# Tuning a nanobody against a PadR family regulator

The target is a PadR family transcriptional regulator from Actinomycetes: MGKLLTEMLKGTLEGIVLAILSGRPAYGYEITAWLRDQGFSDIAEGTVYALLVRIERRGLVDVEKVPSEKGPPRKVYSLNAQGREYLEEFWRTWSFLAERLEQLREEGK

The starting nanobody, numbered sequentially rather than by an antibody scheme, is: QLQLVESGGGLVQAGGSMRLSCAASRNIIDFLMGWHRQAPGKQRELVAKILEKATQYADSVKGRFTISRDNTKNTVYLQMNSLKVEDTAVYYCAAQENFGKTPYWGQGTQVTVSS

Computed backbone of the complex, before any changes:
Amino acid sequence: MGKLLTEMLKGTLEGIVLAILSGRPAYGYEITAWLRDQGFSDIAEGTVYALLVRIERRGLVDVEKVPSEKGPPRKVYSLNAQGREYLEEFWRTWSFLAERLEQLREEGK
Amino acid sequence: QLQLVESGGGLVQAGGSMRLSCAASRNIIDFLMGWHRQAPGKQRELVAKILEKATQYADSVKGRFTISRDNTKNTVYLQMNSLKVEDTAVYYCAAQENFGKTPYWGQGTQVTVSS
Repeated sequence: MGKLLTEMLKGTLEGIVLAILSGRPAYGYEITAWLRDQGFSDIAEGTVYALLVRIERRGLVDVEKVPSEKGPPRKVYSLNAQGREYLEEFWRTWSFLAERLEQLREEGK
Repeated sequence: QLQLVESGGGLVQAGGSMRLSCAASRNIIDFLMGWHRQAPGKQRELVAKILEKATQYADSVKGRFTISRDNTKNTVYLQMNSLKVEDTAVYYCAAQENFGKTPYWGQGTQVTVSS
């Protein structure tokens, strides 16, 4: 059960994070907290941060560094036009996969 | 506890401009601030959001509306240009501290765009 979820997340977590950012800008820690609250409780904070670094490097998000008096600067992430195009492709791909899987499940009855 | 009070609404001609203000009762620096609107008989819909300087807009207002904030005054603004009759609604200020938290809402301010 947890192993299967982990395997499925390897291919989908990037899309999930981009989808979160399509709804609003966010700090990195907010993304991790939301994922855990939604039932992805085994996601390590470092996994989300590594993903955000990759998304930034690929030019899919804009990043604002925000000074903090009591800790390191925080980053605010927002989805840019390139990221939105990538997210649209993710949703199309997910819909294709979901439709094919449902068809297979129905045919196996 | 956070209180939000909107102001600046009223009657305006189509093509005109108007600026809404939302005064917060305390520091809003870490809040996702936003404007929503609800036309008669319709569901409340997002207009704009801002976290720090990062902004996001509904497609229907993109290029015409600008959300901004002044943290020294604990105030969020919505500059509305090129107003259309379809923009007629009650506009609500919202503040959300974190994902999953219930947002704080103001009482709303009426914007009426006449043809």

All structures and binding outcomes here are computed predictions, and none is confirmed by measurement.

## CDR1 and CDR2 at the target's loop and strand

The first variant is K49→Q in CDR2. The binder's lysine hydrogen-bonds to the backbone of target G23 and rests against target R24. Computationally, the variant binds better than the starting design. Glutamine keeps both contacts and adds target P25, while binder Q96 gains a hydrogen bond to R24. Removing a positive charge beside an arginine probably helps. This becomes the reference, the best design so far, on which further changes are made.

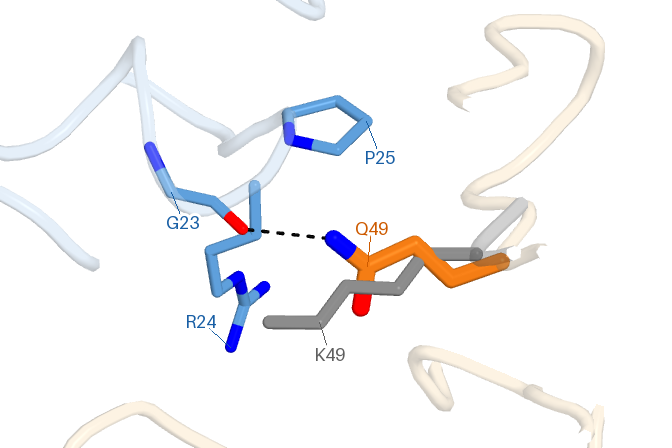
K49→Q beside target G23, R24 and P25, with the old side chain gray, the new one orange and target residues blue. Here and below, any dashes link polar atoms that lie close in one sampled model; only those that persist from model to model count as bonds in the text.

Next, L32→E replaces a CDR1 leucine lying against target R24, and G100→F replaces a CDR3 glycine with no steady contact. The pair is predicted to hurt binding badly, leaving no reliable bound structure. Lost nonpolar packing or a less flexible CDR3 could be responsible.

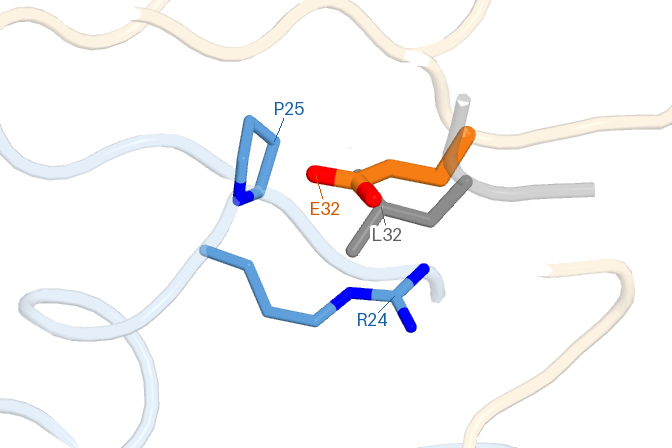
L32→E near target R24 and P25.

K53→F changes a residue that leans on target E64 and hydrogen-bonds to it through the binder's backbone. Predicted binding worsens. Phenylalanine keeps both contacts, and binder E52 no longer sits close to the like-charged E64. The likely cost is losing a positive charge beside that glutamate.

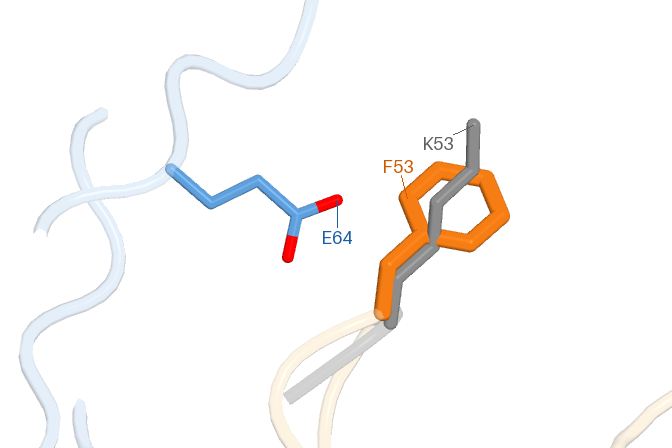
K53→F beside target E64.

## CDR3 beside the target's helix

N98→H alters an asparagine that only grazes target R24, Y29 and E30. In the model, this is a neutral change. Histidine still brushes R24 and E30, suggesting a peripheral position, and the reference keeps N98.

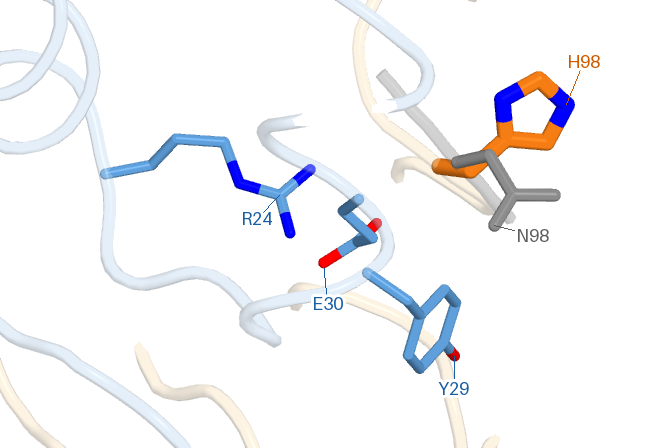
N98→H with target R24, Y29 and E30.

## Around the target's R24–Y27 loop

L32→W and Q49→W change two residues touching target R24, with binder Q49 also contacting target G23 and P25. With both in place, the binder is expected to bind far worse. No convincing complex emerges, perhaps because two indole rings crowd the same loop.

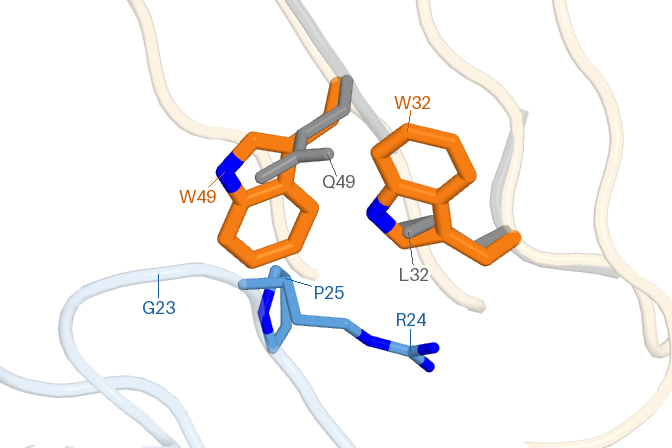
Q49→W and L32→W overlaid on the reference pose, with target G23, R24 and P25.

L51→I comes with E97→D. The leucine nestles against target P25, A26, Y27 and V76, while the glutamate skims target E30. Computed binding compares very unfavorably with the reference, and the binder's placement is uncertain. Both changes are chemically modest, and the contacts do not explain so large a loss.

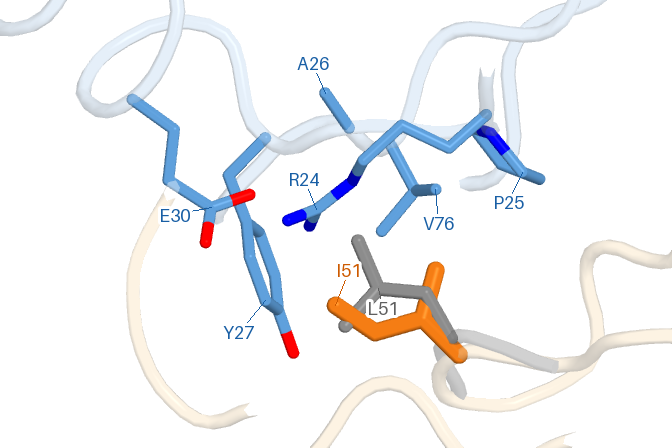
L51→I among target P25, A26, Y27 and V76.

Another variant combines E52→V and Q56→N. Binder E52 hydrogen-bonds to target Y27 and touches V66 and V76, but lies near the negative E64. Binder Q56 bonds to the backbone of target S22 and R24 and rests on P25. The prediction shows little difference, so neither change is kept.

Valine packs against target E64, V66 and V76, while asparagine makes only glancing contacts. Binder L32 gains target P25, and binder Q49 loses its bond to target G23. Relief of charge repulsion may offset the lost hydrogen bonds.

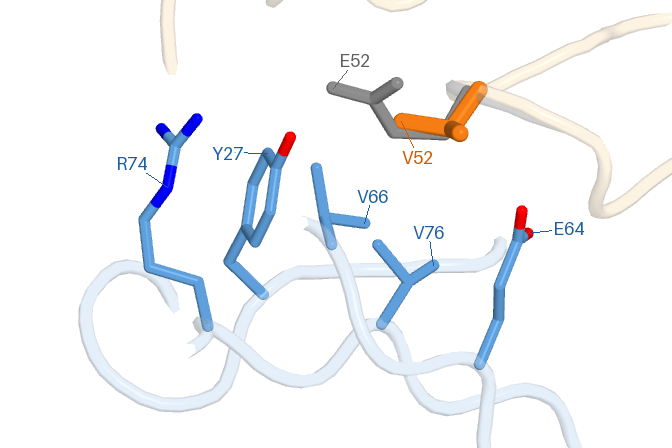
E52→V with target Y27, E64, V66 and V76.

L51→S and E97→H revisit the leucine on target P25, A26, Y27 and V76 and the glutamate near target E30. Together they seem to hurt greatly in the calculation, which yields no trustworthy binding pose. Small, polar serine probably cannot replace leucine's packing, though histidine may contribute.

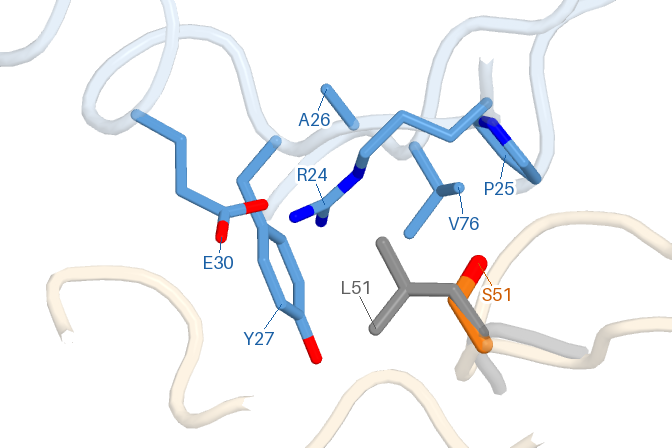
L51→S overlaid on the reference pose, with target P25, A26, Y27 and V76.

Q56→L and Q96→Y replace two glutamines, the first bonded to the target backbone at S22 and R24, the second to target R24. Modelled binding worsens sharply. Leucine lies against target R24 and P25, but tyrosine finds no lasting contact. Binder Q49 loses its bond to target G23, although binder L32 gains target P25. The new packing apparently cannot repay the lost hydrogen bonds.

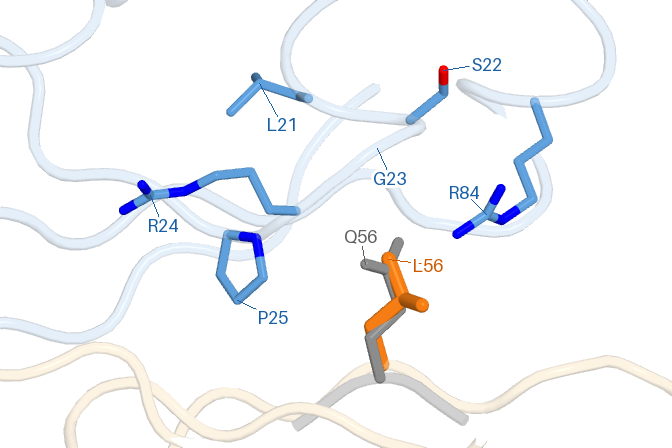
Q56→L near target S22, G23, R24 and P25.

L32→E now appears alone, replacing the leucine against target R24. It is a major setback for predicted binding, with no dependable complex, so this change suffices without G100→F. Glutamate might look like a natural partner for arginine, but arginine also offers a hydrocarbon stem to pack against, and burying a carboxylate here may be costly.

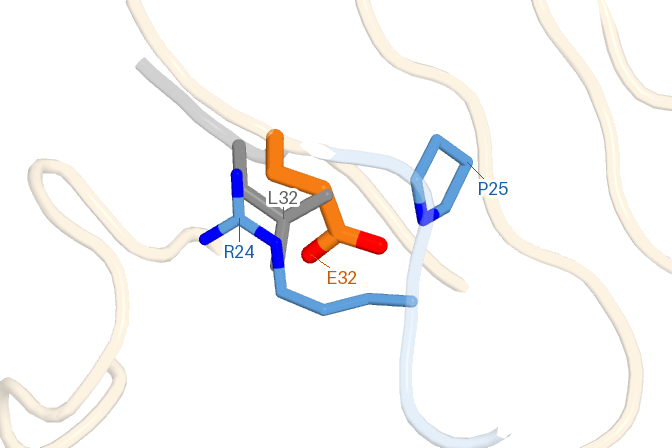
L32→E beside target R24 and P25.

## Where the target's loop meets its helices and strands

L51→I is now paired with F99→L. Binder L51 contacts target P25, A26, Y27 and V76, while binder F99 sits among target I20, R24, A26, E30 and W34. This variant is expected to bind better and becomes the reference.

Isoleucine retains only target P25 and Y27. Binder L99 trades target A26 for I31 and adds a hydrogen bond from its backbone to target E30. A better fit at 99 is plausible, though neither change is isolated. Isoleucine's acceptability here also casts suspicion on E97→D in the earlier pair.

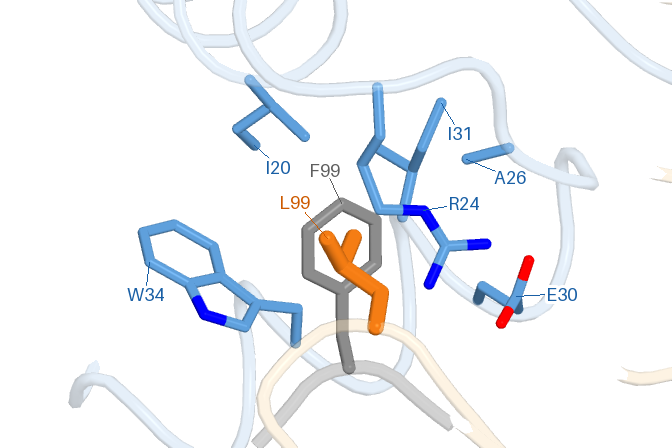
F99→L among target I20, R24, E30, I31 and W34.

Q49→E and Q56→W alter one glutamine contacting target G23 and R24 and another now resting on target P25. Computationally, this binder falls far behind the reference and cannot be placed with confidence. Glutamate lacks the amide that can donate a hydrogen bond to the backbone, and tryptophan may be too bulky. Either could explain the loss.

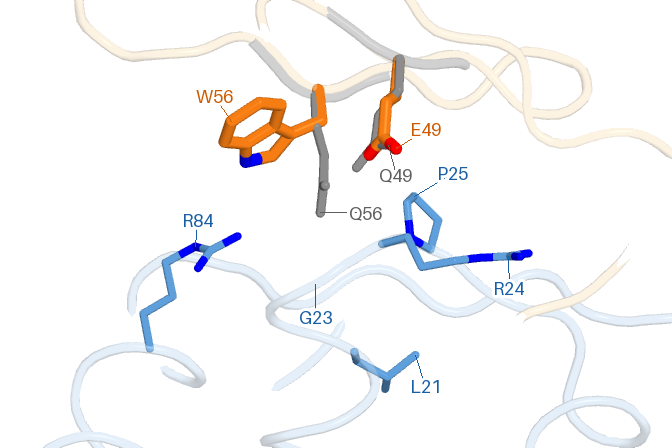
Q56→W and Q49→E overlaid on the reference pose, with target G23, R24, P25 and R84.

Q49→K accompanies E52→V. The glutamine contacts target G23 and R24, while the glutamate bonds to target Y27 and packs against it, V66 and V76. The predicted consequence is a large loss. Lysine keeps the glutamine's contacts, but valine touches only target V66, and binder K53 and A54 lose their backbone bonds to target E64. Renewed repulsion from target R24 may compound a loosened CDR2.

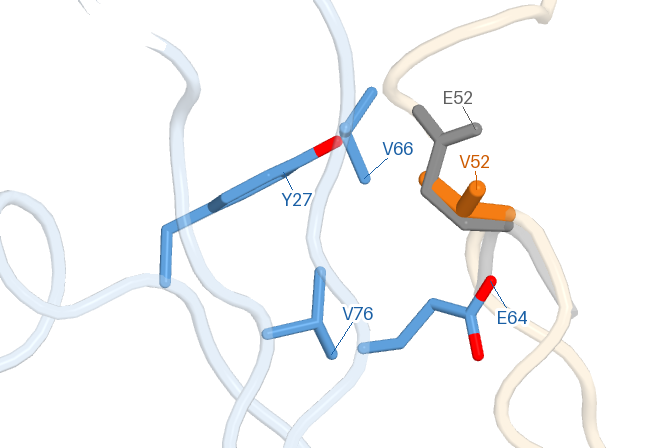
E52→V beside target Y27, E64, V66 and V76.

L32→H and N98→F replace the leucine on target R24 and the asparagine brushing target R24, Y29 and E30. The changes seem to hurt modelled binding severely, and no credible arrangement results. This fits a preference for leucine at 32, although phenylalanine could share the blame.

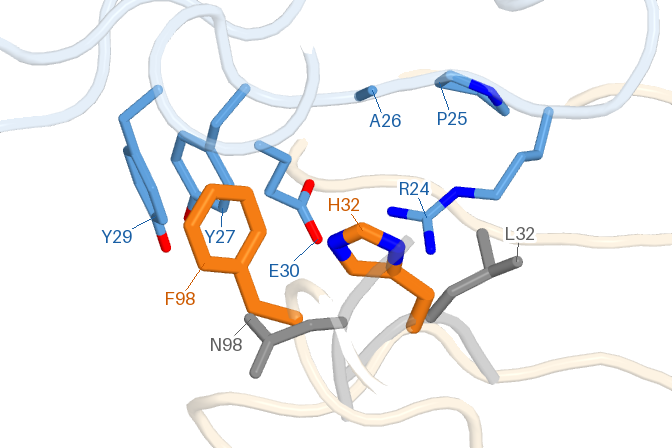
N98→F and L32→H overlaid on the reference pose, with target R24, P25, Y29 and E30.

I51→L and Q56→N change two residues touching target P25, with the isoleucine also meeting target Y27. Predicted binding improves, and both changes enter the reference. Leucine recovers target A26 and V76, asparagine hydrogen-bonds to target R84, and binder L32 reaches target P25. Fuller packing, the new bond or both may account for the gain.

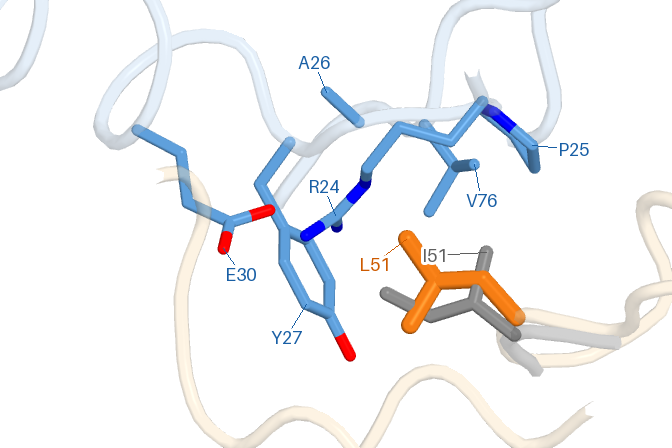
I51→L with target P25, A26, Y27 and V76.

L99→Y replaces the leucine that sits against target I20, R24, E30 and W34 and bonds to E30 through its backbone. This is a setback for computed binding. Tyrosine keeps those neighbors but loses the bond, and binder L32 loses target P25. Phenylalanine also lacks that bond, suggesting that an aromatic ring shifts the CDR3 backbone.

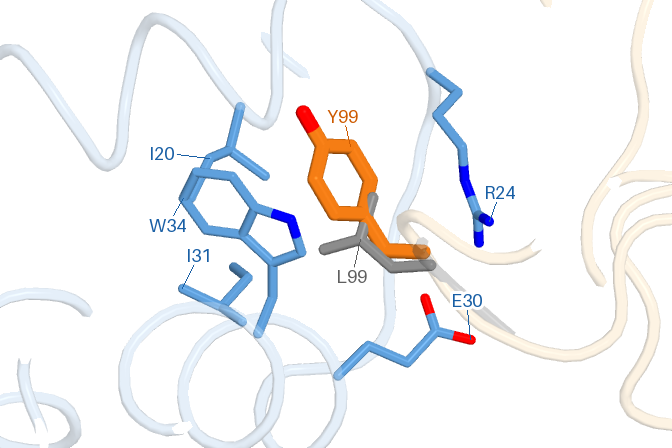
L99→Y among target I20, R24, E30 and W34.

N56→S shortens the side chain bonded to target R84. With serine in place, the binder is expected to bind about the same, and the reference keeps N56. Serine merely grazes target P25, so the R84 bond appears dispensable, hinting that binder L51 matters more in the earlier gain.

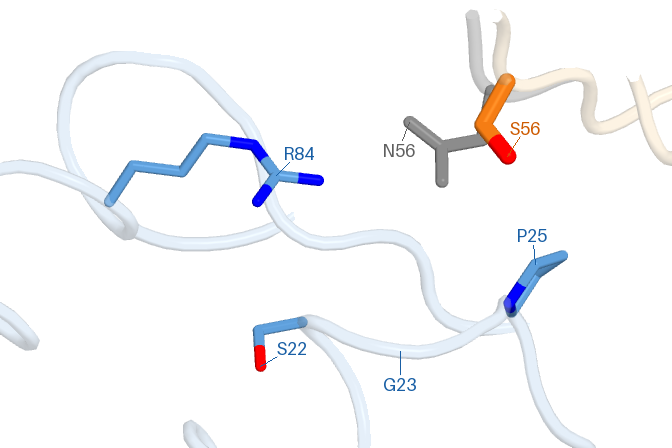
N56→S near target S22, G23, P25 and R84.

## The whole interface

The best design carries K49→Q, Q56→N and F99→L. It has a confidently modelled interface and is predicted to bind far better than the start.

Its sequence is: QLQLVESGGGLVQAGGSMRLSCAASRNIIDFLMGWHRQAPGKQRELVAQILEKATNYADSVKGRFTISRDNTKNTVYLQMNSLKVEDTAVYYCAAQENLGKTPYWGQGTQVTVSS

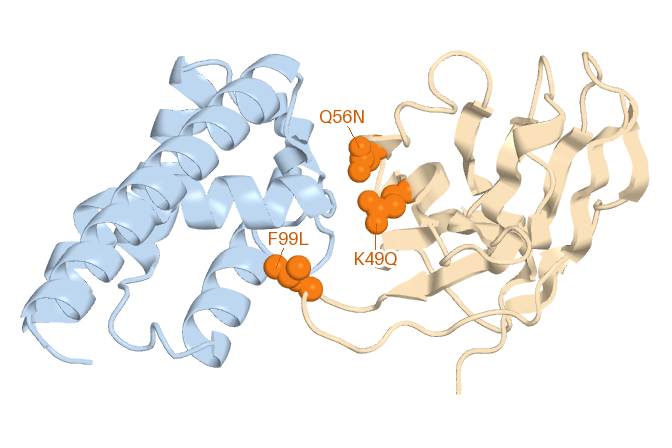
The final complex, with the target pale blue, the binder pale orange and side chains that differ from the start as orange spheres.

The predictions favor uncharged side chains of moderate size around the target's R24–Y27 loop. Leucines at binder positions 32 and 51 supply packing, while glutamines at 49 and 96 supply hydrogen bonds. Against the target's helices, leucine at binder position 99 is preferred to tyrosine and probably to phenylalanine.

Along the strands, the favored design keeps binder K53 beside target E64, binder E52 bonded to target Y27, and an untested salt bridge from binder D30 to target R74. There is some latitude at binder position 56, which accepts asparagine or serine, and at 98, which accepts histidine.

The predictions argue against glutamate at binder position 32, lysine at 49 and phenylalanine at 53. Bulky aromatics at 32, 49, 56 or 96, serine at 51 and replacements for binder E97 also look risky, though that evidence comes only from paired changes.